The target is a DUF6916 domain-containing protein.

Target sequence: MSDRLSISDFMGHVDPLFRVIRETGETVELRLIEAKPLRLHNAPPAAGEREPFSLIFRGPFQVGLPQQIHSLKHEAFGELTLFLVPLGAEGDPEGTHYQAVFN

Starting minibinder sequence: MRRRRLRRLLRDLYRLLVELLQHADDPRERRGIFRQIREVQRLMNQDDDEEAERFIKQFRDLIEFYQRIERRRRRRRRRRRR

A model of the two together, with the target as the first chain:
């Protein structure tokens, strides 16, 4: 299996555009707008351990993605499968937000 | 046995997500984690093991991370007198 991604892979100089491949064959563009580490109380990672992190994507208002596992493609990362949670617009006039928790 | 293991993994994921929620301060993040907790609860309360297995597969590394954390916590507790 390929090397696992870390938060630094997402925070680097990486193209923020991801494409969701819907079951219909239609693609929906998502833009990664935030990657943020998640913390557990008094649980620092051991050397070499990857911490969990949260990804926030922005997608178009016209196409709402359901809360489920989605297939995504990215130019650098290739294929990903992520469970996306729709969050709504969150006051963002440019699109609707989705969260994934990744590790 | 497979079903028992699946239920243990769901329970561990549930516990992890609850801990993450307790320490999240961003309202957007909190809503996302809360909805994920509800999804795990739904999967725990239904009989479709295939759906639950597909879901758990997405979170295997996260669950293993939590299990390692819990083992370290148990060792620290045993070394203390409480």
């Amino acid at each position: 299996m390929s090397d696992r991604l870390s938060i630094s892979d997402f925070m680097g100089h990486v193209d923020p555009l991801f494409r969701v491949i819907r079951e219909t064959g239609e693609t929906v563009e998502l833009r990664l707008i935030e990657a943020k580490p998640l913390r557990l109380h008094n649980a620092p990672p051991a050397a070499g351990e990857r911490e969990p992190f949260s990804l926030i994507f922005r997608g178009p208002f016209q196409v709402g993605l359901p809360q489920q596992i989605h297939s995504l493609k990215h130019e650098a990362f290739g294929e990903l499968t992520l469970f996306l949670v729709p969050l709504g617009a969150e006051g963002d006039p440019e699109g609707t937000h989705y969260q994934a928790v990744f590790n | 046995m497979r079903r028992r293991r699946l239920r243990r993994l769901l329970r561990d994921l549930y516990r992890l997500l609850v801990e993450l929620l307790q320490h999240a301060d961003d309202p957007r993040e909190r809503r996302g984690i809360f909805r994920q907790i509800r999804e795990v609860q739904r999967l725990m309360n239904q009989d479709d093991d295939e759906e639950a297995e597909r879901f758990i597969k997405q979170f295997r590394d996260l669950i293993e991370f939590y299990q390692r954390i819990e083992r370290r916590r148990r060792r620290r507790r045993r070394r203390r007198r409480r």

Nothing here is measured: every structure and every effect on binding is a computed prediction.

The first variant puts isoleucine in place of Phe55, in the binder's third helix: a better binder, by prediction. Phenylalanine rests against target Phe83, whereas isoleucine reaches target Ile69 as well, and binder Leu62 gains contact with target Val101. The branched side chain probably fits this hydrophobic patch better. This variant becomes the running best.

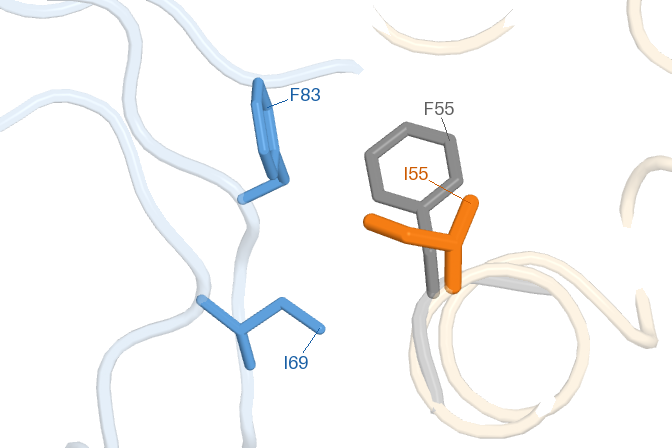
Isoleucine (orange) in place of Phe55 (gray), with target Ile69 and Phe83 (blue). Here and below, any dashes link polar atoms that lie close in one sampled model; the discussion ignores those that don't recur across predictions.

Consider methionine in place of both Arg28 and Gln36, in the second helix. Predicted affinity is about level with the running best, which stands. Met28 gives up a salt bridge to target Glu34 but adds packing against target Ile56 and His97. Met36 keeps its hydrophobic neighbours and loses a hydrogen bond to target Gln99. Nonpolar contact may offset the lost polar bonds.

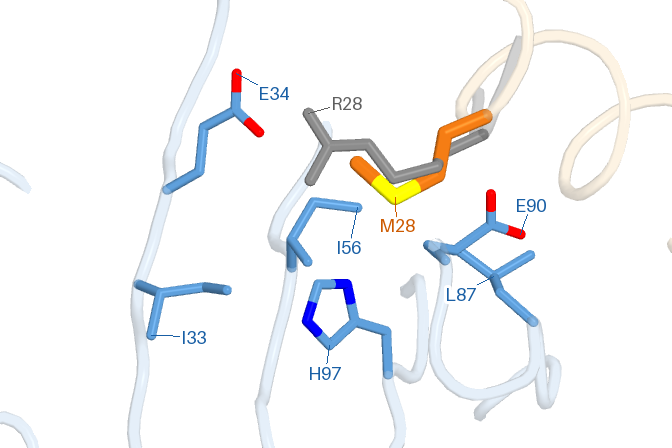
Methionine in place of Arg28, with target Glu34, Ile56, Leu87, Glu90 and His97.

With lysine in place of both Arg28 and Gln36, and glutamine in place of Arg68, the binder is expected to bind far more loosely. Arg28 and Arg68 ordinarily pair with target Glu34 and Glu49, while Gln36 lies against target Phe83, Val85 and Val101. A charge on that nonpolar surface could be costly, but the variant cannot be placed reliably, and no single mutation can be blamed.

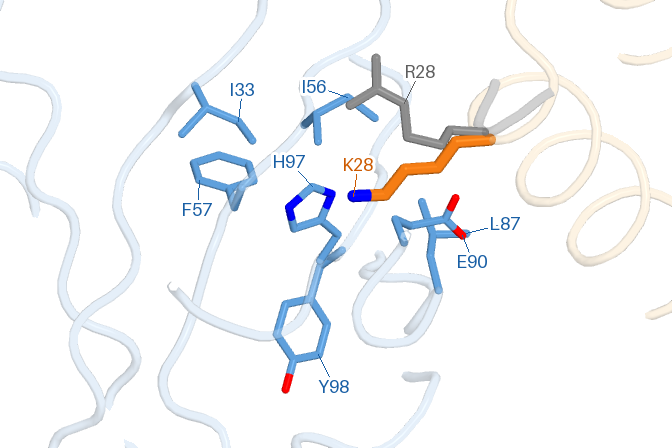
Lysine in place of Arg28, overlaid on the earlier pose, with target Ile56, Leu87, Glu90 and His97.

Lysine in place of Arg31, with glutamate in place of Arg72, appears inconsequential for predicted binding, and neither is kept. Lys31 preserves the salt bridge to target Glu90 and adds a hydrogen bond to the backbone of target Leu87. Glu72 loses the bridge to target Glu49, which is either dispensable or compensated.

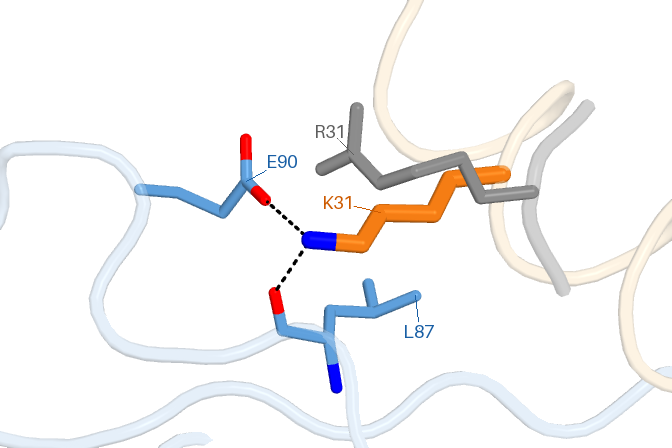
Lysine in place of Arg31, with target Leu87 and Glu90.

Tryptophan in place of Phe59, in the third helix: a far worse binder, as modelled. The new ring still meets target Phe83 and even donates a hydrogen bond to the backbone of target Val101, so the contacts do not explain the loss. The indole may be too bulky.

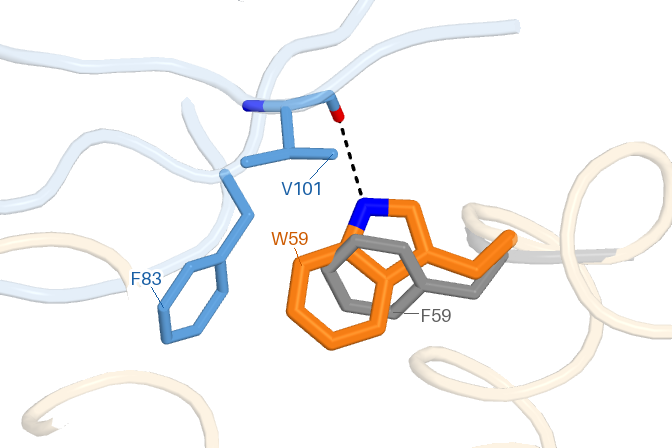
Tryptophan in place of Phe59, with target Phe83 and Val101.

Consider isoleucine in place of Leu20 and valine in place of Phe59. Relative to the running best, computed affinity is sharply lowered, and the binding geometry is uncertain. Leu20, in the first helix, normally covers target Leu38 and Leu40, and Phe59 meets target Phe83. Both replacements branch close to the backbone, which may disturb packing or the helices themselves.

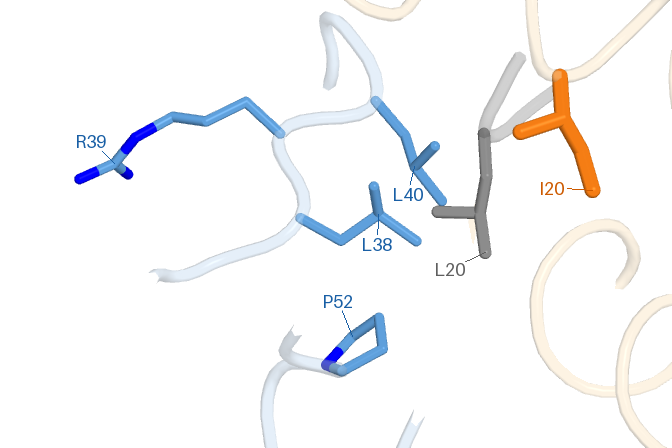
Isoleucine in place of Leu20, with target Leu38, Arg39, Leu40 and Pro52.

With threonine alone in place of Phe59, the binder is predicted to bind much more loosely. No dependable complex emerges, but a small polar side chain presumably cannot replace a ring against target Phe83.

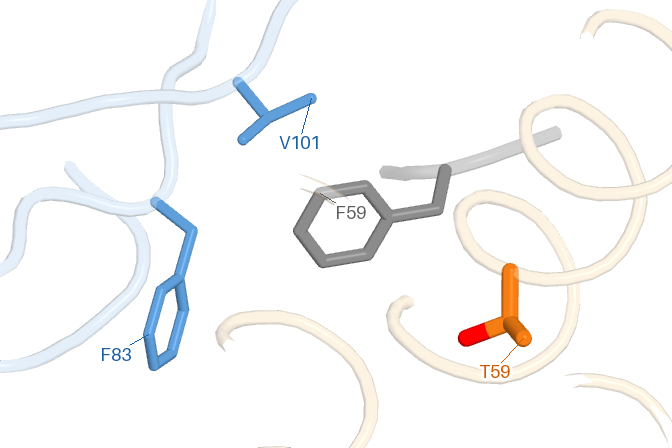
Threonine in place of Phe59, overlaid on the earlier pose, with target Phe83 and Val101.

Combining glutamate in place of Asp26 with alanine in place of both Phe59 and Asp61 appears severely detrimental to modelled binding. The binder's position is unresolved. The alanines remove the ring beside target Phe83 and the charge paired with target Arg4 and Arg50, while Glu26 may disturb a bridge to target Lys36. The threonine variant suggests that losing the ring could suffice.

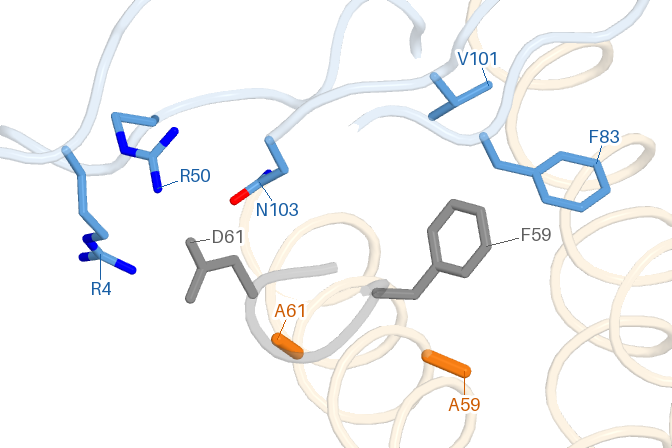
Alanine in place of Phe59 and Asp61, overlaid on the earlier pose, with target Arg4, Arg50, Phe83, Val101 and Asn103.

Glutamate in place of Asp26, with tryptophan in place of Glu29: a much poorer binder, by prediction. In the running best, Asp26 in a loop and Glu29 in the second helix each form a salt bridge with target Lys36. Their replacements only graze it, and leaving this lysine without a partner may account for the decline.

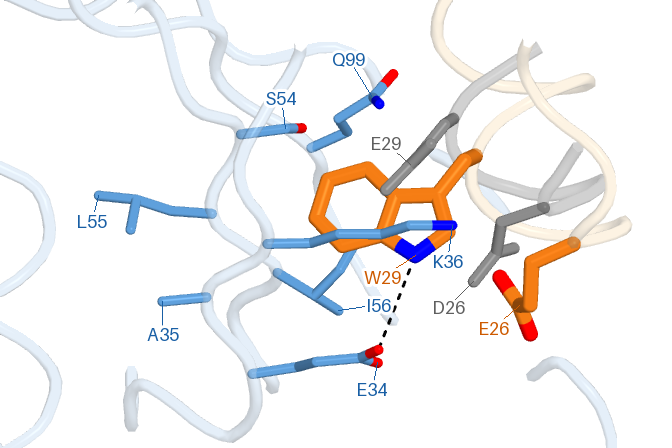
Glutamate in place of Asp26 and tryptophan in place of Glu29, with target Glu34, Lys36, Ser54 and Gln99.

Consider glycine in place of Leu20 and alanine in place of Arg35. Predicted affinity falls below that of the running best. Gly20 largely abandons target Leu38 and Leu40. Ala35 retains target Val85 but loses target Gln67 and a hydrogen bond to the backbone of target Pro86. Binder Phe65 also parts from target Leu40, suggesting that the loosening spreads.

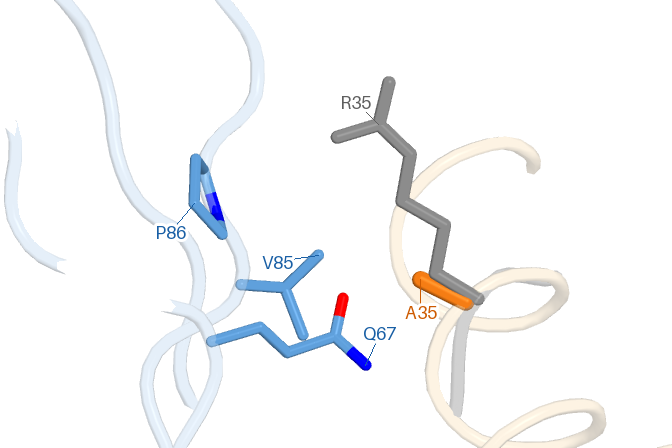
Alanine in place of Arg35, with target Gln67, Val85 and Pro86.

With methionine in place of both Arg54 and Gln58, in the third helix, the binder is expected to bind more loosely. Both methionines lie against target Ile69, and Met58 also reaches target Phe83, but glutamine's hydrogen bonds to the side chain and backbone of target Thr81 disappear. The extra packing apparently does not repay what the two polar residues provide.

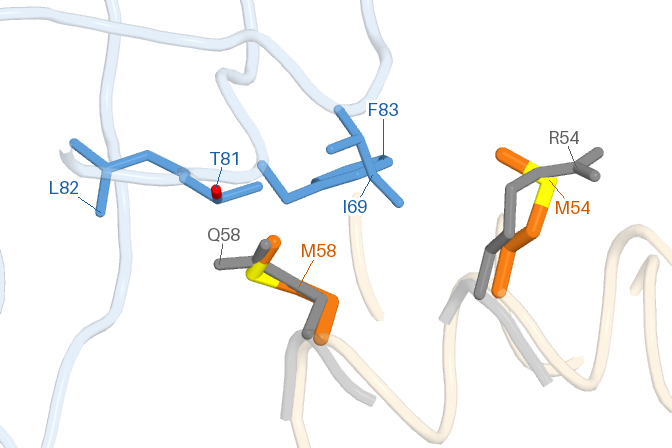
Methionine in place of Arg54 and Gln58, with target Ile69, Thr81, Leu82 and Phe83.

Serine in place of His23, with glycine in place of Asp61, appears beneficial to predicted binding, and both join Ile55 in the running best. Ser23, in the first helix, loses target Leu40 but adds a hydrogen bond from its own backbone to target His41. Gly61 surrenders the salt bridges to target Arg4 and Arg50. A smaller residue 23 may sit better against the target's loop, although the contacts explain the gain poorly and neither mutation is tested alone.

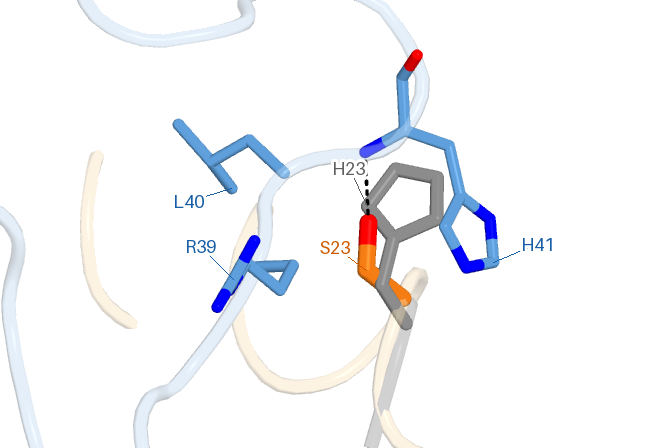
Serine in place of His23, with target Arg39, Leu40 and His41.

Leucine in place of both Glu29 and Ile33, with methionine in place of Gln36, all in the binder's second helix: a better binder, as computed. All three are carried forward. Leu29 stays against target Leu38 and drops its bridge to target Lys36, which still has binder Asp26 as a partner. Leu33 only brushes target Gln99 and Val101, losing a backbone hydrogen bond to the former, and Met36 lies on target Phe83 and Val101. A less polar helix face may suit these nonpolar residues, but the credit belongs to the set.

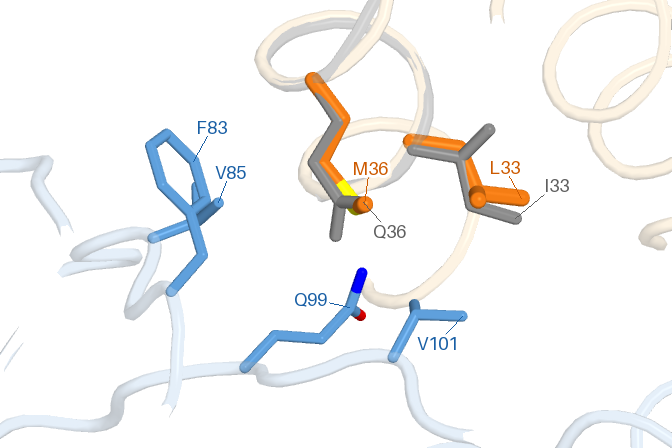
Methionine in place of Gln36 and leucine in place of binder Ile33, with target Phe83, Val85, Gln99 and Val101.

Consider aspartate in place of Ser23 and valine in place of Gln58. Modelled affinity is essentially unchanged, and the running best stands. Asp23 engages target His41 as serine does. Val58 keeps only target Ile69, so the hydrogen bonds to target Thr81 seem dispensable here, and their loss may not explain the earlier result with Met58.

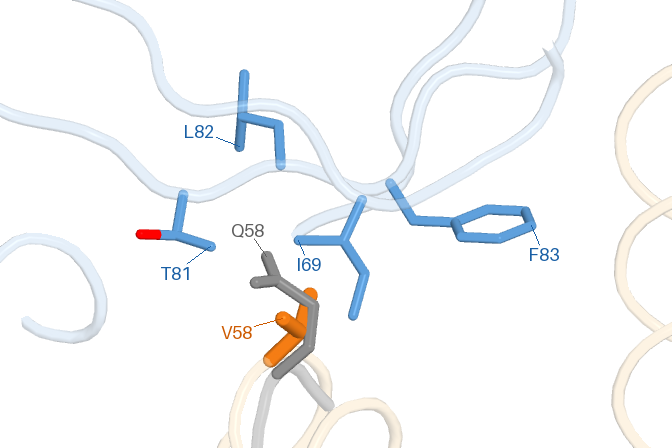
Valine in place of Gln58, with target Ile69, Thr81, Leu82 and Phe83.

With aspartate in place of Ile55, the binder is predicted to bind far more weakly. Its placement becomes unreliable, probably because a carboxylate against target Ile69 and Phe83 would shed water without gaining a polar partner.

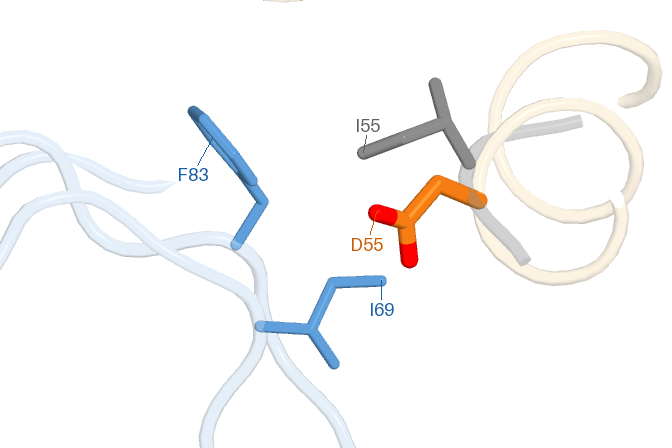
Aspartate in place of Ile55, overlaid on the earlier pose, with target Ile69 and Phe83.

Phenylalanine in place of Leu20, tryptophan in place of Gly61 and tyrosine in place of Phe65 together appear neutral for computed binding, and are not kept. Phe20 adds contact with target Pro52 and Trp61 settles against target Arg4 and Asn103, but Tyr65 leaves target Leu40. Binder Asp26 and Glu64 also lose their bridges to target Lys36 and Arg4. Gains and losses plausibly cancel.

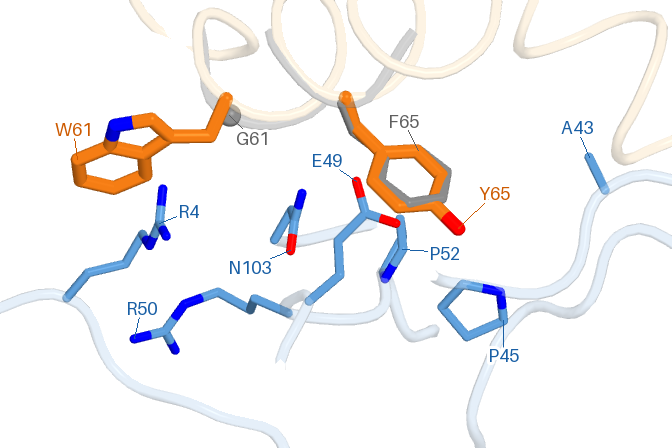
Tyrosine in place of Phe65 and tryptophan in place of Gly61, with target Arg4, Glu49, Pro52 and Asn103.

The best design overall carries Ser23, Leu29, Leu33, Met36, Ile55 and Gly61. It is predicted to bind far better than the starting design, and its interface is modelled with confidence.

Final sequence: MRRRRLRRLLRDLYRLLVELLQSADDPRLRRGLFRMIREVQRLMNQDDDEEAERIIKQFRGLIEFYQRIERRRRRRRRRRRR

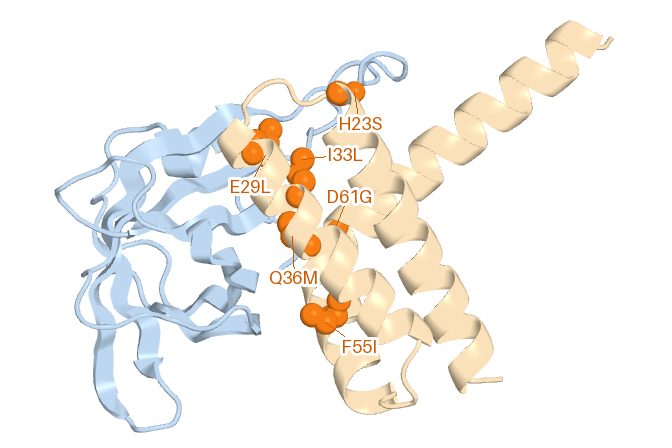
The final complex, with the target pale blue, the binder pale orange and side chains that differ from the start as orange spheres.

Against this target, the predictions favor a hydrophobic centre on the strand residues Ile69, Phe83 and Val101. The binder supplies it with isoleucine at 55 and phenylalanine at 59, supported by Met36 and Leu62. They also favor a substantial nonpolar side chain at binder position 20 for target Leu38 and Leu40, small residues at 23 and 61 as a pair, and Leu29, Leu33 and Met36 as a group. Around this centre, several salt bridges seem expendable, although an acidic partner for target Lys36 is probably worth keeping unless other contacts compensate. The predictions disfavor a negative charge at binder position 55 and every tested replacement of Phe59, whether larger or smaller.